The target was the CRISPR-associated protein Cas2 from Bacteroidota: MTIYTISYDLSNPGRDYDSLSNAIKSYGNWWHQSGSVWIIASINTNSASIRDYLKQFIDSNDKLFVAKLHGEWAGYGFTKEEYDWMKSKKW

The starting binder was an antibody Fv, numbered sequentially along each chain: VH: QVQLVESGGGLVKPGGSLRLSCAASGFTFSDAYMSWVRQAPGKGLEWVGRIKNKANGGTTDYAAPVKGRFTFSRDDSKNTLYLQMSSLKTEDTALYYCTTKKEGKSDDEKDYEYWGQGTLVTVSS VL: DIQMTQSPSSLSASVGDRVTITCRASQSIYKLVNWYQQKPGKAPKFLIYAASLLAGGVPSRFRGSGSGTDFTLTISSLQPEDFATYYCQQTVRVPRTFGQGTKVEIK

This is the structural model for those sequences.
Amino acid sequence: MTIYTISYDLSNPGRDYDSLSNAIKSYGNWWHQSGSVWIIASINTNSASIRDYLKQFIDSNDKLFVAKLHGEWAGYGFTKEEYDWMKSKKW
Amino acid sequence: QVQLVESGGGLVKPGGSLRLSCAASGFTFSDAYMSWVRQAPGKGLEWVGRIKNKANGGTTDYAAPVKGRFTFSRDDSKNTLYLQMSSLKTEDTALYYCTTKKEGKSDDEKDYEYWGQGTLVTVSS
Amino acid sequence: DIQMTQSPSSLSASVGDRVTITCRASQSIYKLVNWYQQKPGKAPKFLIYAASLLAGGVPSRFRGSGSGTDFTLTISSLQPEDFATYYCQQTVRVPRTFGQGTKVEIK
Repeated sequence: MTIYTISYDLSNPGRDYDSLSNAIKSYGNWWHQSGSVWIIASINTNSASIRDYLKQFIDSNDKLFVAKLHGEWAGYGFTKEEYDWMKSKKW
Repeated sequence: QVQLVESGGGLVKPGGSLRLSCAASGFTFSDAYMSWVRQAPGKGLEWVGRIKNKANGGTTDYAAPVKGRFTFSRDDSKNTLYLQMSSLKTEDTALYYCTTKKEGKSDDEKDYEYWGQGTLVTVSS
Repeated sequence: DIQMTQSPSSLSASVGDRVTITCRASQSIYKLVNWYQQKPGKAPKFLIYAASLLAGGVPSRFRGSGSGTDFTLTISSLQPEDFATYYCQQTVRVPRTFGQGTKVEIK
């Protein structure tokens, strides 16, 4: 199982981006870490495939970045349940 | 165990008002998106609307037939979703379900959507 | 709004039969389709999401497939507890429209 971070910058505030949210959740293991940052856990995929799929749900002026996490992470200010979610993932 | 219990349904005349409640337990309510779905007797499912969690603005979306007449609200301190209905019409007669769609993070059980048992609203002269 | 059209509206089948239900979207919804099972007098049960992913506790005889506009729900060997009405729902945009339902009845 591989962990990815997904971040975006949506240039048209007020537009409904529900399809992007649902597409990210369709990976099955997800954490909406902050307003524009998600963490997902997935198998048999890569950052380019995730980007290519998700870009179908945003506009040409929006920004989307996907990176694989290597296993080291640190956080501050999250709940115990959020930390436990990250800790439960098998890298 | 996730539980959603709707209440407040009943008989009301056209033009009347009614407030439905959905009491939630077994999950972090303040993280969740909440929805209402209705089903007229003997008919299919119809999406009514959705309210986001406060972290994502707490905004609402409504289906066209109810927009302007129905208002969703949430009280995160009481783990309760509300549906205020006004200017009710006979076509609003239905069993009203509350549903939750997870926000925050997924869980290992991969259960992403839960439904209550519904509360019946009858709009009749 | 995106229309979801199910076919057939109803069918009769025997235990052990293979059952296929289709759902067509009026425009591309990628893979963003949920399926629900509803028994008489009960709330709908979340069955499949993202066209093909089983919800927790759903038996492996249920299979979903499709992308774009055409989607199927297949029950490989119908069991007595599978007689129900099945709904598809698109999740790409609000309003989150449902198909009209497919009733699976005992023959």

The site ran from a loop carrying target D16, along a helix with D18, N22 and K25, to a strand spanning N29 to Q33. Target F57 lay on one flank, and E81, E82 and W85 on the other. Heavy CDR-H3 followed the strand, while the light chain covered the helix and F57. Every structure and binding outcome here was computed, and none was measured.

We begin with heavy K105M + light K31W, where the predicted consequence for binding was a large impairment. Heavy K105 had rested against target W31, E81, E82 and W85, while light K31 had only grazed target Y53. The variant had no reliable pose. Removing a positive charge beside glutamates may have hurt, but so may the bulky tryptophan.

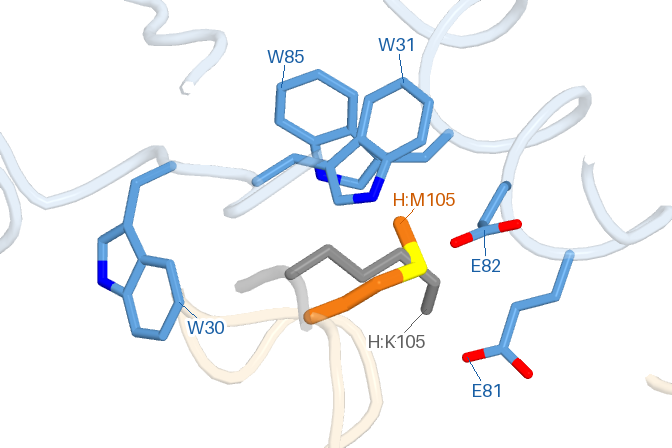
Heavy K105M near target W31, E81, E82 and W85, with the old side chain gray, the new one orange and target residues blue, as in all close-ups. Each close-up shows one of several predicted models, with close polar atoms joined by dashes; the discussion ignores those that don't recur across predictions.

Grafting light L32I onto the parent sequence left its predicted grip about the same. Leucine had touched target N22, A23 and F57. Isoleucine kept N22 and A23 but lost F57, and the pose shifted. A similarly sized hydrophobe seemed tolerable, but the swap was not kept.

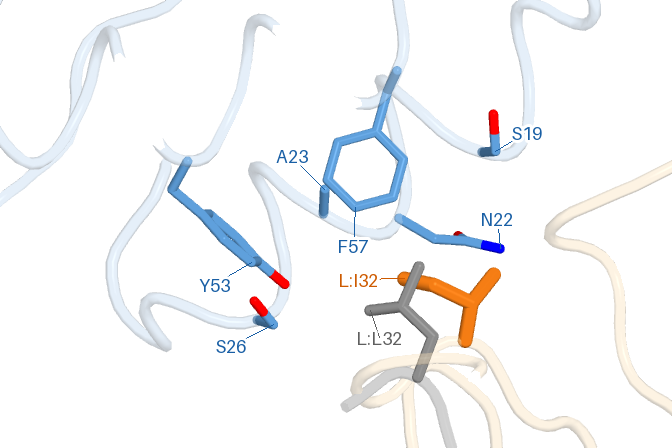
Light L32I beside target N22, A23 and F57.

The heavy K101R + light R96H variant was predicted to associate less readily than the parent sequence. Heavy position 101 lost its hydrogen bond to target N22, and light position 96 traded a salt bridge with target D18 for simple packing. Histidine, shorter and mostly neutral, is a poor substitute for arginine beside an aspartate, though either loss could have mattered.

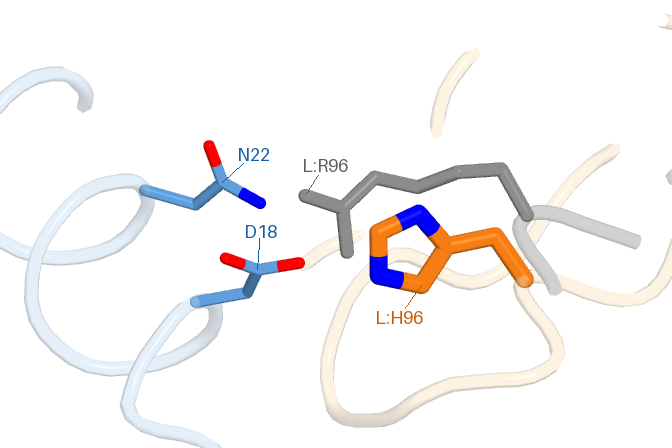
Light R96H with target D18 and N22.

With heavy K105T, the modelled hold was far looser. The lysine's packing against target W31, E81, E82 and W85 gave way to no dependable pose. This swap came alone, suggesting that a short, neutral side chain could not replace lysine's reach and charge.

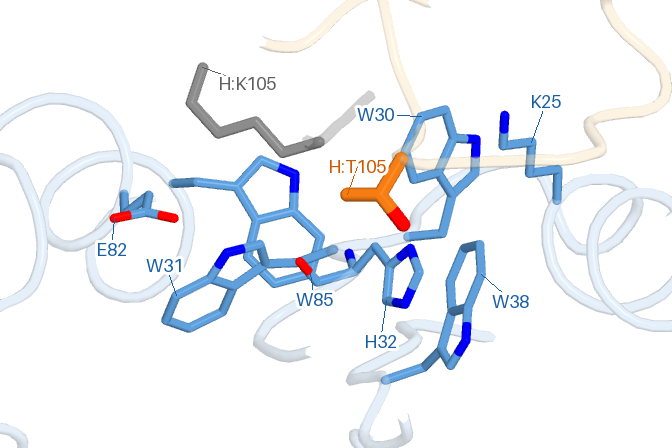
Heavy K105T laid onto the earlier design's pose, near target W31, E82 and W85.

Changing the binder by heavy E103S + G104K brought a severe predicted impairment. The glutamate had formed a salt bridge with target K25 and a hydrogen bond with target H32, whose backbone paired with the glycine's. No convincing pose remained. Glycine permits turns that lysine resists, which may have mattered as much as the lost charge.

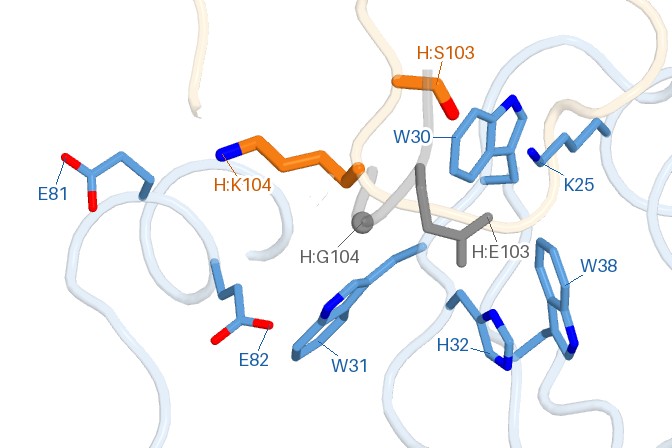
Heavy E103S + G104K laid onto the earlier design's pose, near target K25 and H32.

Introducing heavy Y33H + E103T improved the predicted grip, and this became the parent sequence. Histidine brushed target D18, where tyrosine had made no lasting contact. Threonine gave up target H32 and replaced the salt bridge to target K25 with a hydrogen bond. Heavy K52 and T59 gained contacts with target D16 and G14 respectively, while heavy G104 lost its backbone pairing. The benefit may have come from this wider rearrangement, and neither swap could claim it alone.

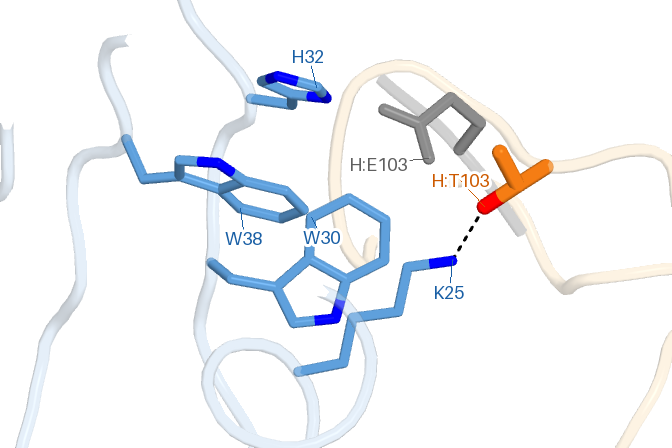
Heavy E103T with target K25, W30 and H32.

The light V92Q variant was expected to associate far less readily. Valine had lightly touched target S19 and F57, and glutamine kept only S19. The new heavy K52 and T59 contacts also vanished. A small hydrophobe perhaps seated the light chain better, although such faint local contacts hardly explained so large a loss.

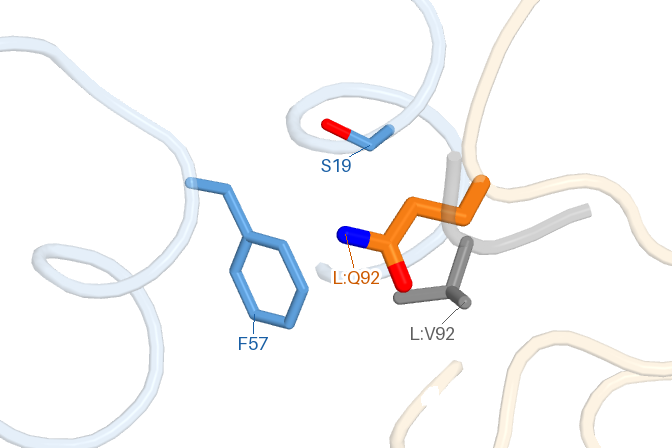
Light V92Q between target S19 and F57.

Against the parent sequence, heavy S106R + D107H had a much looser predicted hold. Arginine added target E81 and E82 to serine's contacts with W31 and W85. Histidine kept most of aspartate's contacts around target W30, but lost one hydrogen bond to its backbone. Nearby, heavy T103 and K105 lost hydrogen bonds, so the larger residues may have unsettled the loop.

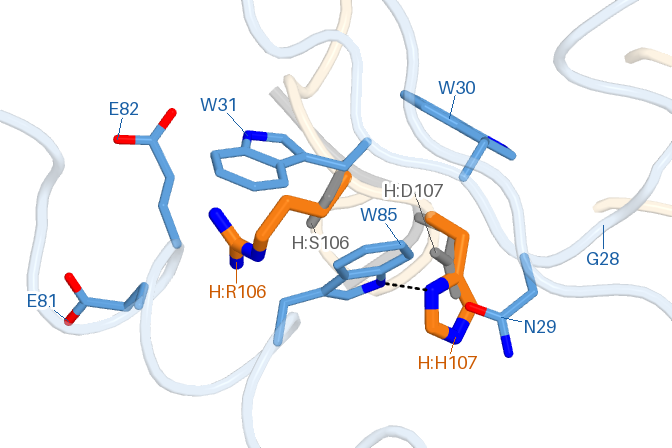
Heavy S106R + D107H against target W30, W31, E81, E82 and W85.

Next came heavy D107S + light L32P, and binding was predicted to suffer greatly. Serine preserved aspartate's hydrogen bonds to target W30 and W85. Proline abandoned leucine's contacts with target S19, N22 and F57 and touched S26 instead. That made proline the likelier cause, though the pair could not prove it.

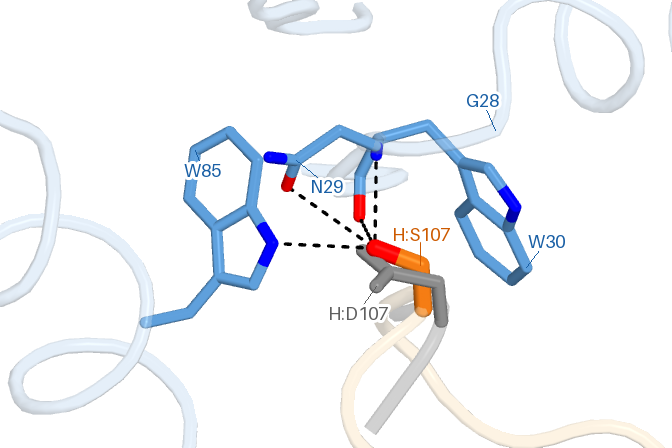
Heavy D107S beside target N29, W30 and W85.

Putting heavy R50K + T103V into the parent sequence loosened its modelled grip. Arginine had bridged to both target D16 and D18, whereas lysine reached only D16. Valine, lacking threonine's hydroxyl, lost the hydrogen bond to target K25. Each swap removed a polar link, and either could have been costly.

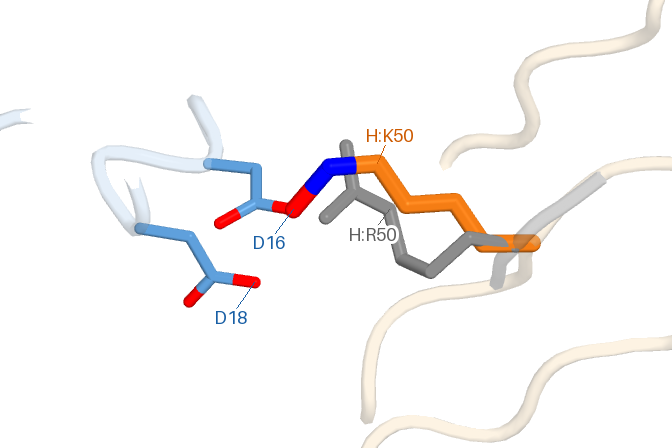
Heavy R50K facing target D16 and D18.

The light L32Y variant was computed to associate much less readily. Leucine had nestled against target S19, N22 and F57, but tyrosine yielded no trustworthy pose. Since isoleucine had been tolerated, the aromatic ring was probably too large for this spot against the helix.

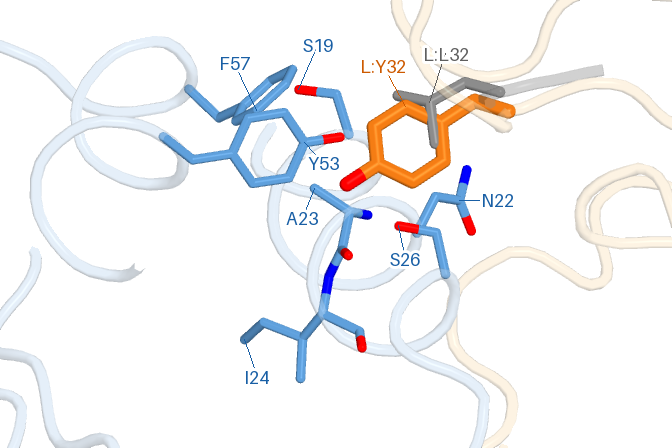
Light L32Y laid onto the earlier design's pose, near target S19, N22, A23 and F57.

For heavy S106T, the predicted hold was firmer, and the swap was carried forward. Threonine retained serine's packing on target W31 and W85 and added a hydrogen bond to target E81. Its extra methyl group may have steadied the hydroxyl in a useful orientation without crowding the loop.

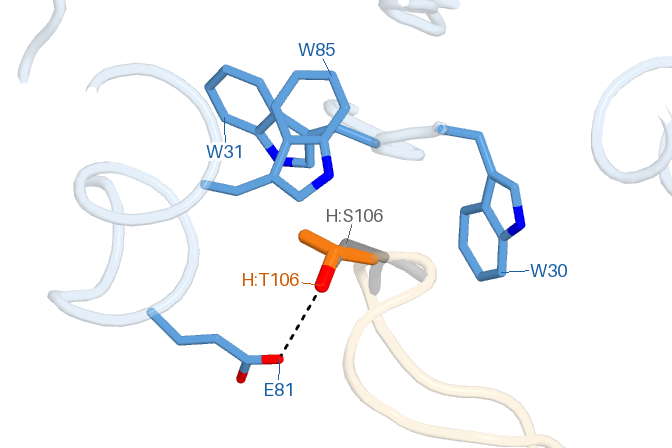
Heavy S106T with target W31, E81 and W85.

The swap heavy D111E led to a large predicted impairment. Aspartate had formed a salt bridge with target K25, while glutamate made no stable contact. The pose moved, and heavy R50 lost its bridges to target D16 and D18. The charge was unchanged, so side-chain length appeared to matter.

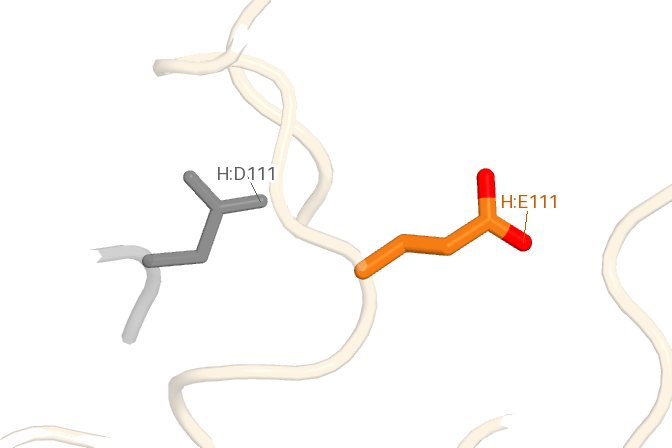
Heavy D111E with the old binder laid onto the new pose, and no target residue near enough to draw.

Applying heavy K105R + T106S weakened the predicted grip. Arginine still touched target E82, but lacked lysine's salt bridge there and its hydrogen bonds to the backbone of target H32. Serine gave up the bond to target E81, and the pose shifted. Undoing the helpful threonine probably contributed, leaving arginine's share uncertain.

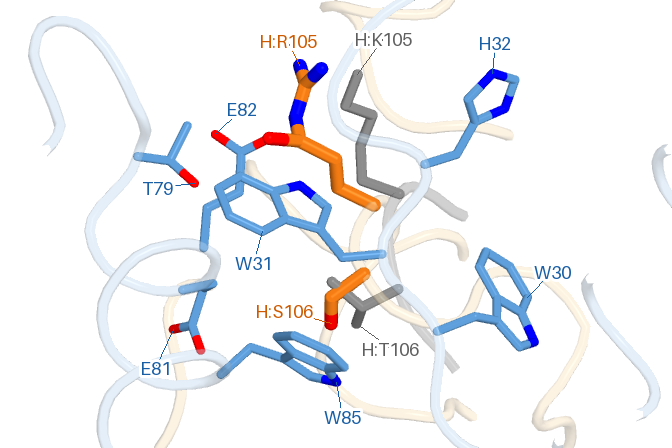
Heavy K105R + T106S near target H32, E81, E82 and W85.

The heavy D107S + light Y30W variant was predicted to associate more readily, and it became the parent sequence. Serine again kept the hydrogen bonds to target W30 and W85, while shedding a negative charge. Tryptophan packed on target Y53, Q56 and F57 as tyrosine had, minus the hydrogen bond to Q56. Its broader ring may have suited that aromatic patch, but the credit could not be divided. The result also strengthened the earlier suspicion of light L32P.

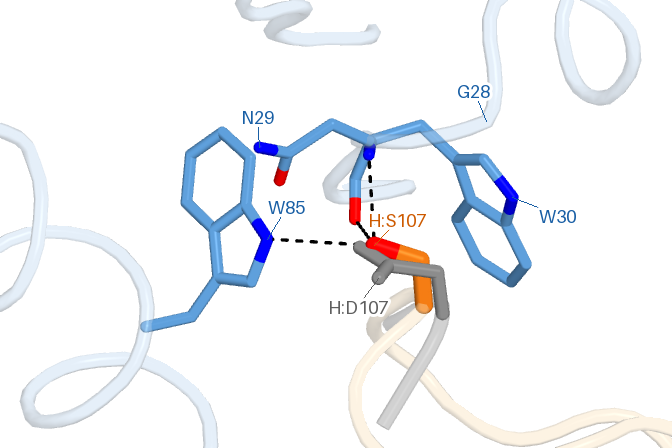
Heavy D107S alongside target N29, W30 and W85.

With heavy T103A + K105N, the computed hold was far looser. Alanine lost threonine's hydrogen bond to target K25 and scarcely reached it. Asparagine still touched target E82 and paired with the H32 backbone, but lost lysine's additional bond to that backbone. Shorter side chains seemed to leave the loop less well anchored.

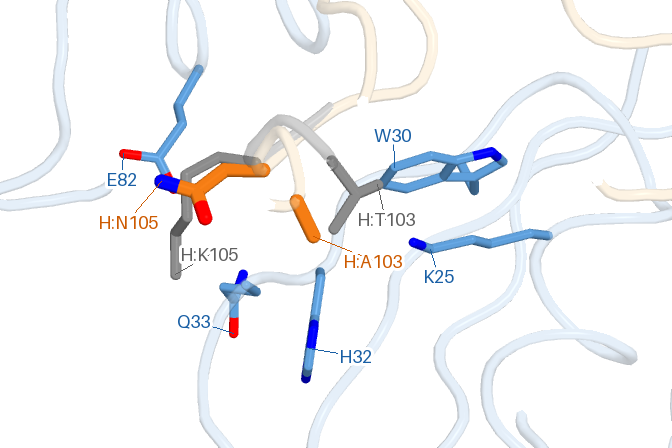
Heavy T103A + K105N near target K25, H32 and E82.

Altering the binder by heavy T106W + S107W produced a steep predicted loss. The small hydroxyl residues had lain against target W30, W31 and W85, hydrogen bonding to E81, W30 and W85. With tryptophans there was no credible pose, probably for lack of room along the strand.

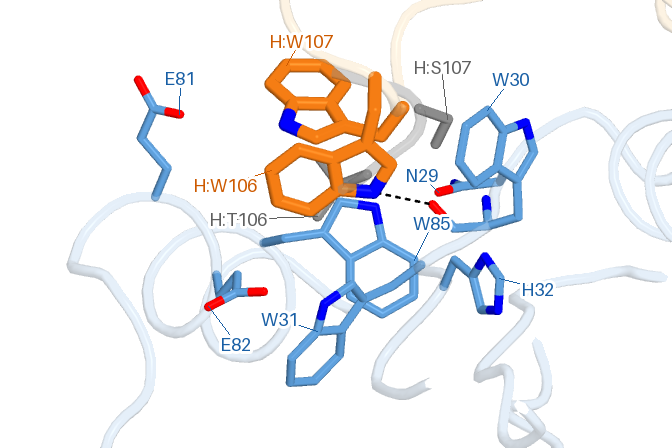
Heavy T106W + S107W amid target W30, W31, E81 and W85.

Grafting on heavy K102F + K105Y greatly loosened the predicted grip. Heavy position 102 had no consistent target contact before or after. Tyrosine kept the backbone pairing with target H32 and the packing on E82, but lost lysine's additional bond to H32. Removing positive charges may have added to that modest change.

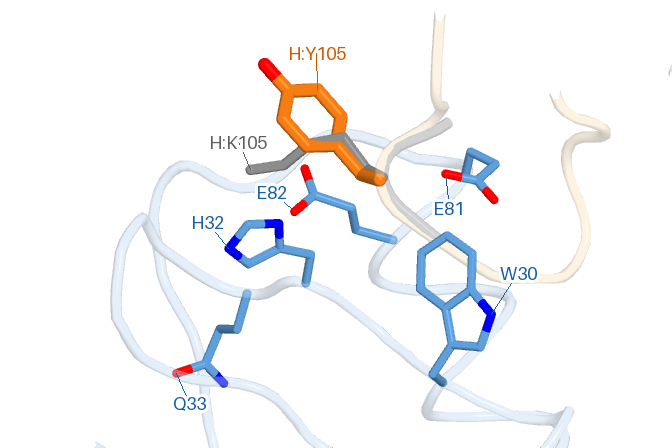
Heavy K105Y beside target H32, Q33 and E82.

The best design therefore carried heavy Y33H + E103T + S106T + D107S and light Y30W. It was predicted to bind far better than the start, with a confidently modelled interface.

Its sequence was: VH: QVQLVESGGGLVKPGGSLRLSCAASGFTFSDAHMSWVRQAPGKGLEWVGRIKNKANGGTTDYAAPVKGRFTFSRDDSKNTLYLQMSSLKTEDTALYYCTTKKTGKTSDEKDYEYWGQGTLVTVSS VL: DIQMTQSPSSLSASVGDRVTITCRASQSIWKLVNWYQQKPGKAPKFLIYAASLLAGGVPSRFRGSGSGTDFTLTISSLQPEDFATYYCQQTVRVPRTFGQGTKVEIK

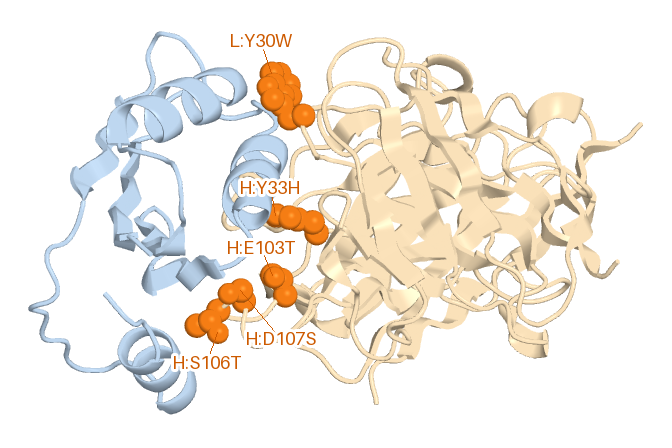
The whole final complex, with the target pale blue, the binder pale orange and side chains that differ from the start as orange spheres.

So what did this target want? The predictions favored a CDR-H3 that paired its backbone with target W30 and H32, with lysine at heavy 105 near target E82 and small hydroxyl residues at heavy 106 and 107. Threonine at heavy 106 was the only gain traced to a single swap. Target K25 was best met by a hydroxyl at heavy 103 and aspartate at heavy 111, and the acidic D16 and D18 region by arginines at heavy 50 and light 96. On the light chain, the predictions favored an aromatic at 30 against target Y53 and F57, a medium aliphatic residue at 32, and valine at 92.

They disfavored bulk at heavy 106 and 107, tyrosine and probably proline at light 32, and glutamine at light 92. Every variant that replaced heavy K105 fared worse, although most carried a second swap. Even keeping the charge was no guarantee, as heavy D111E showed.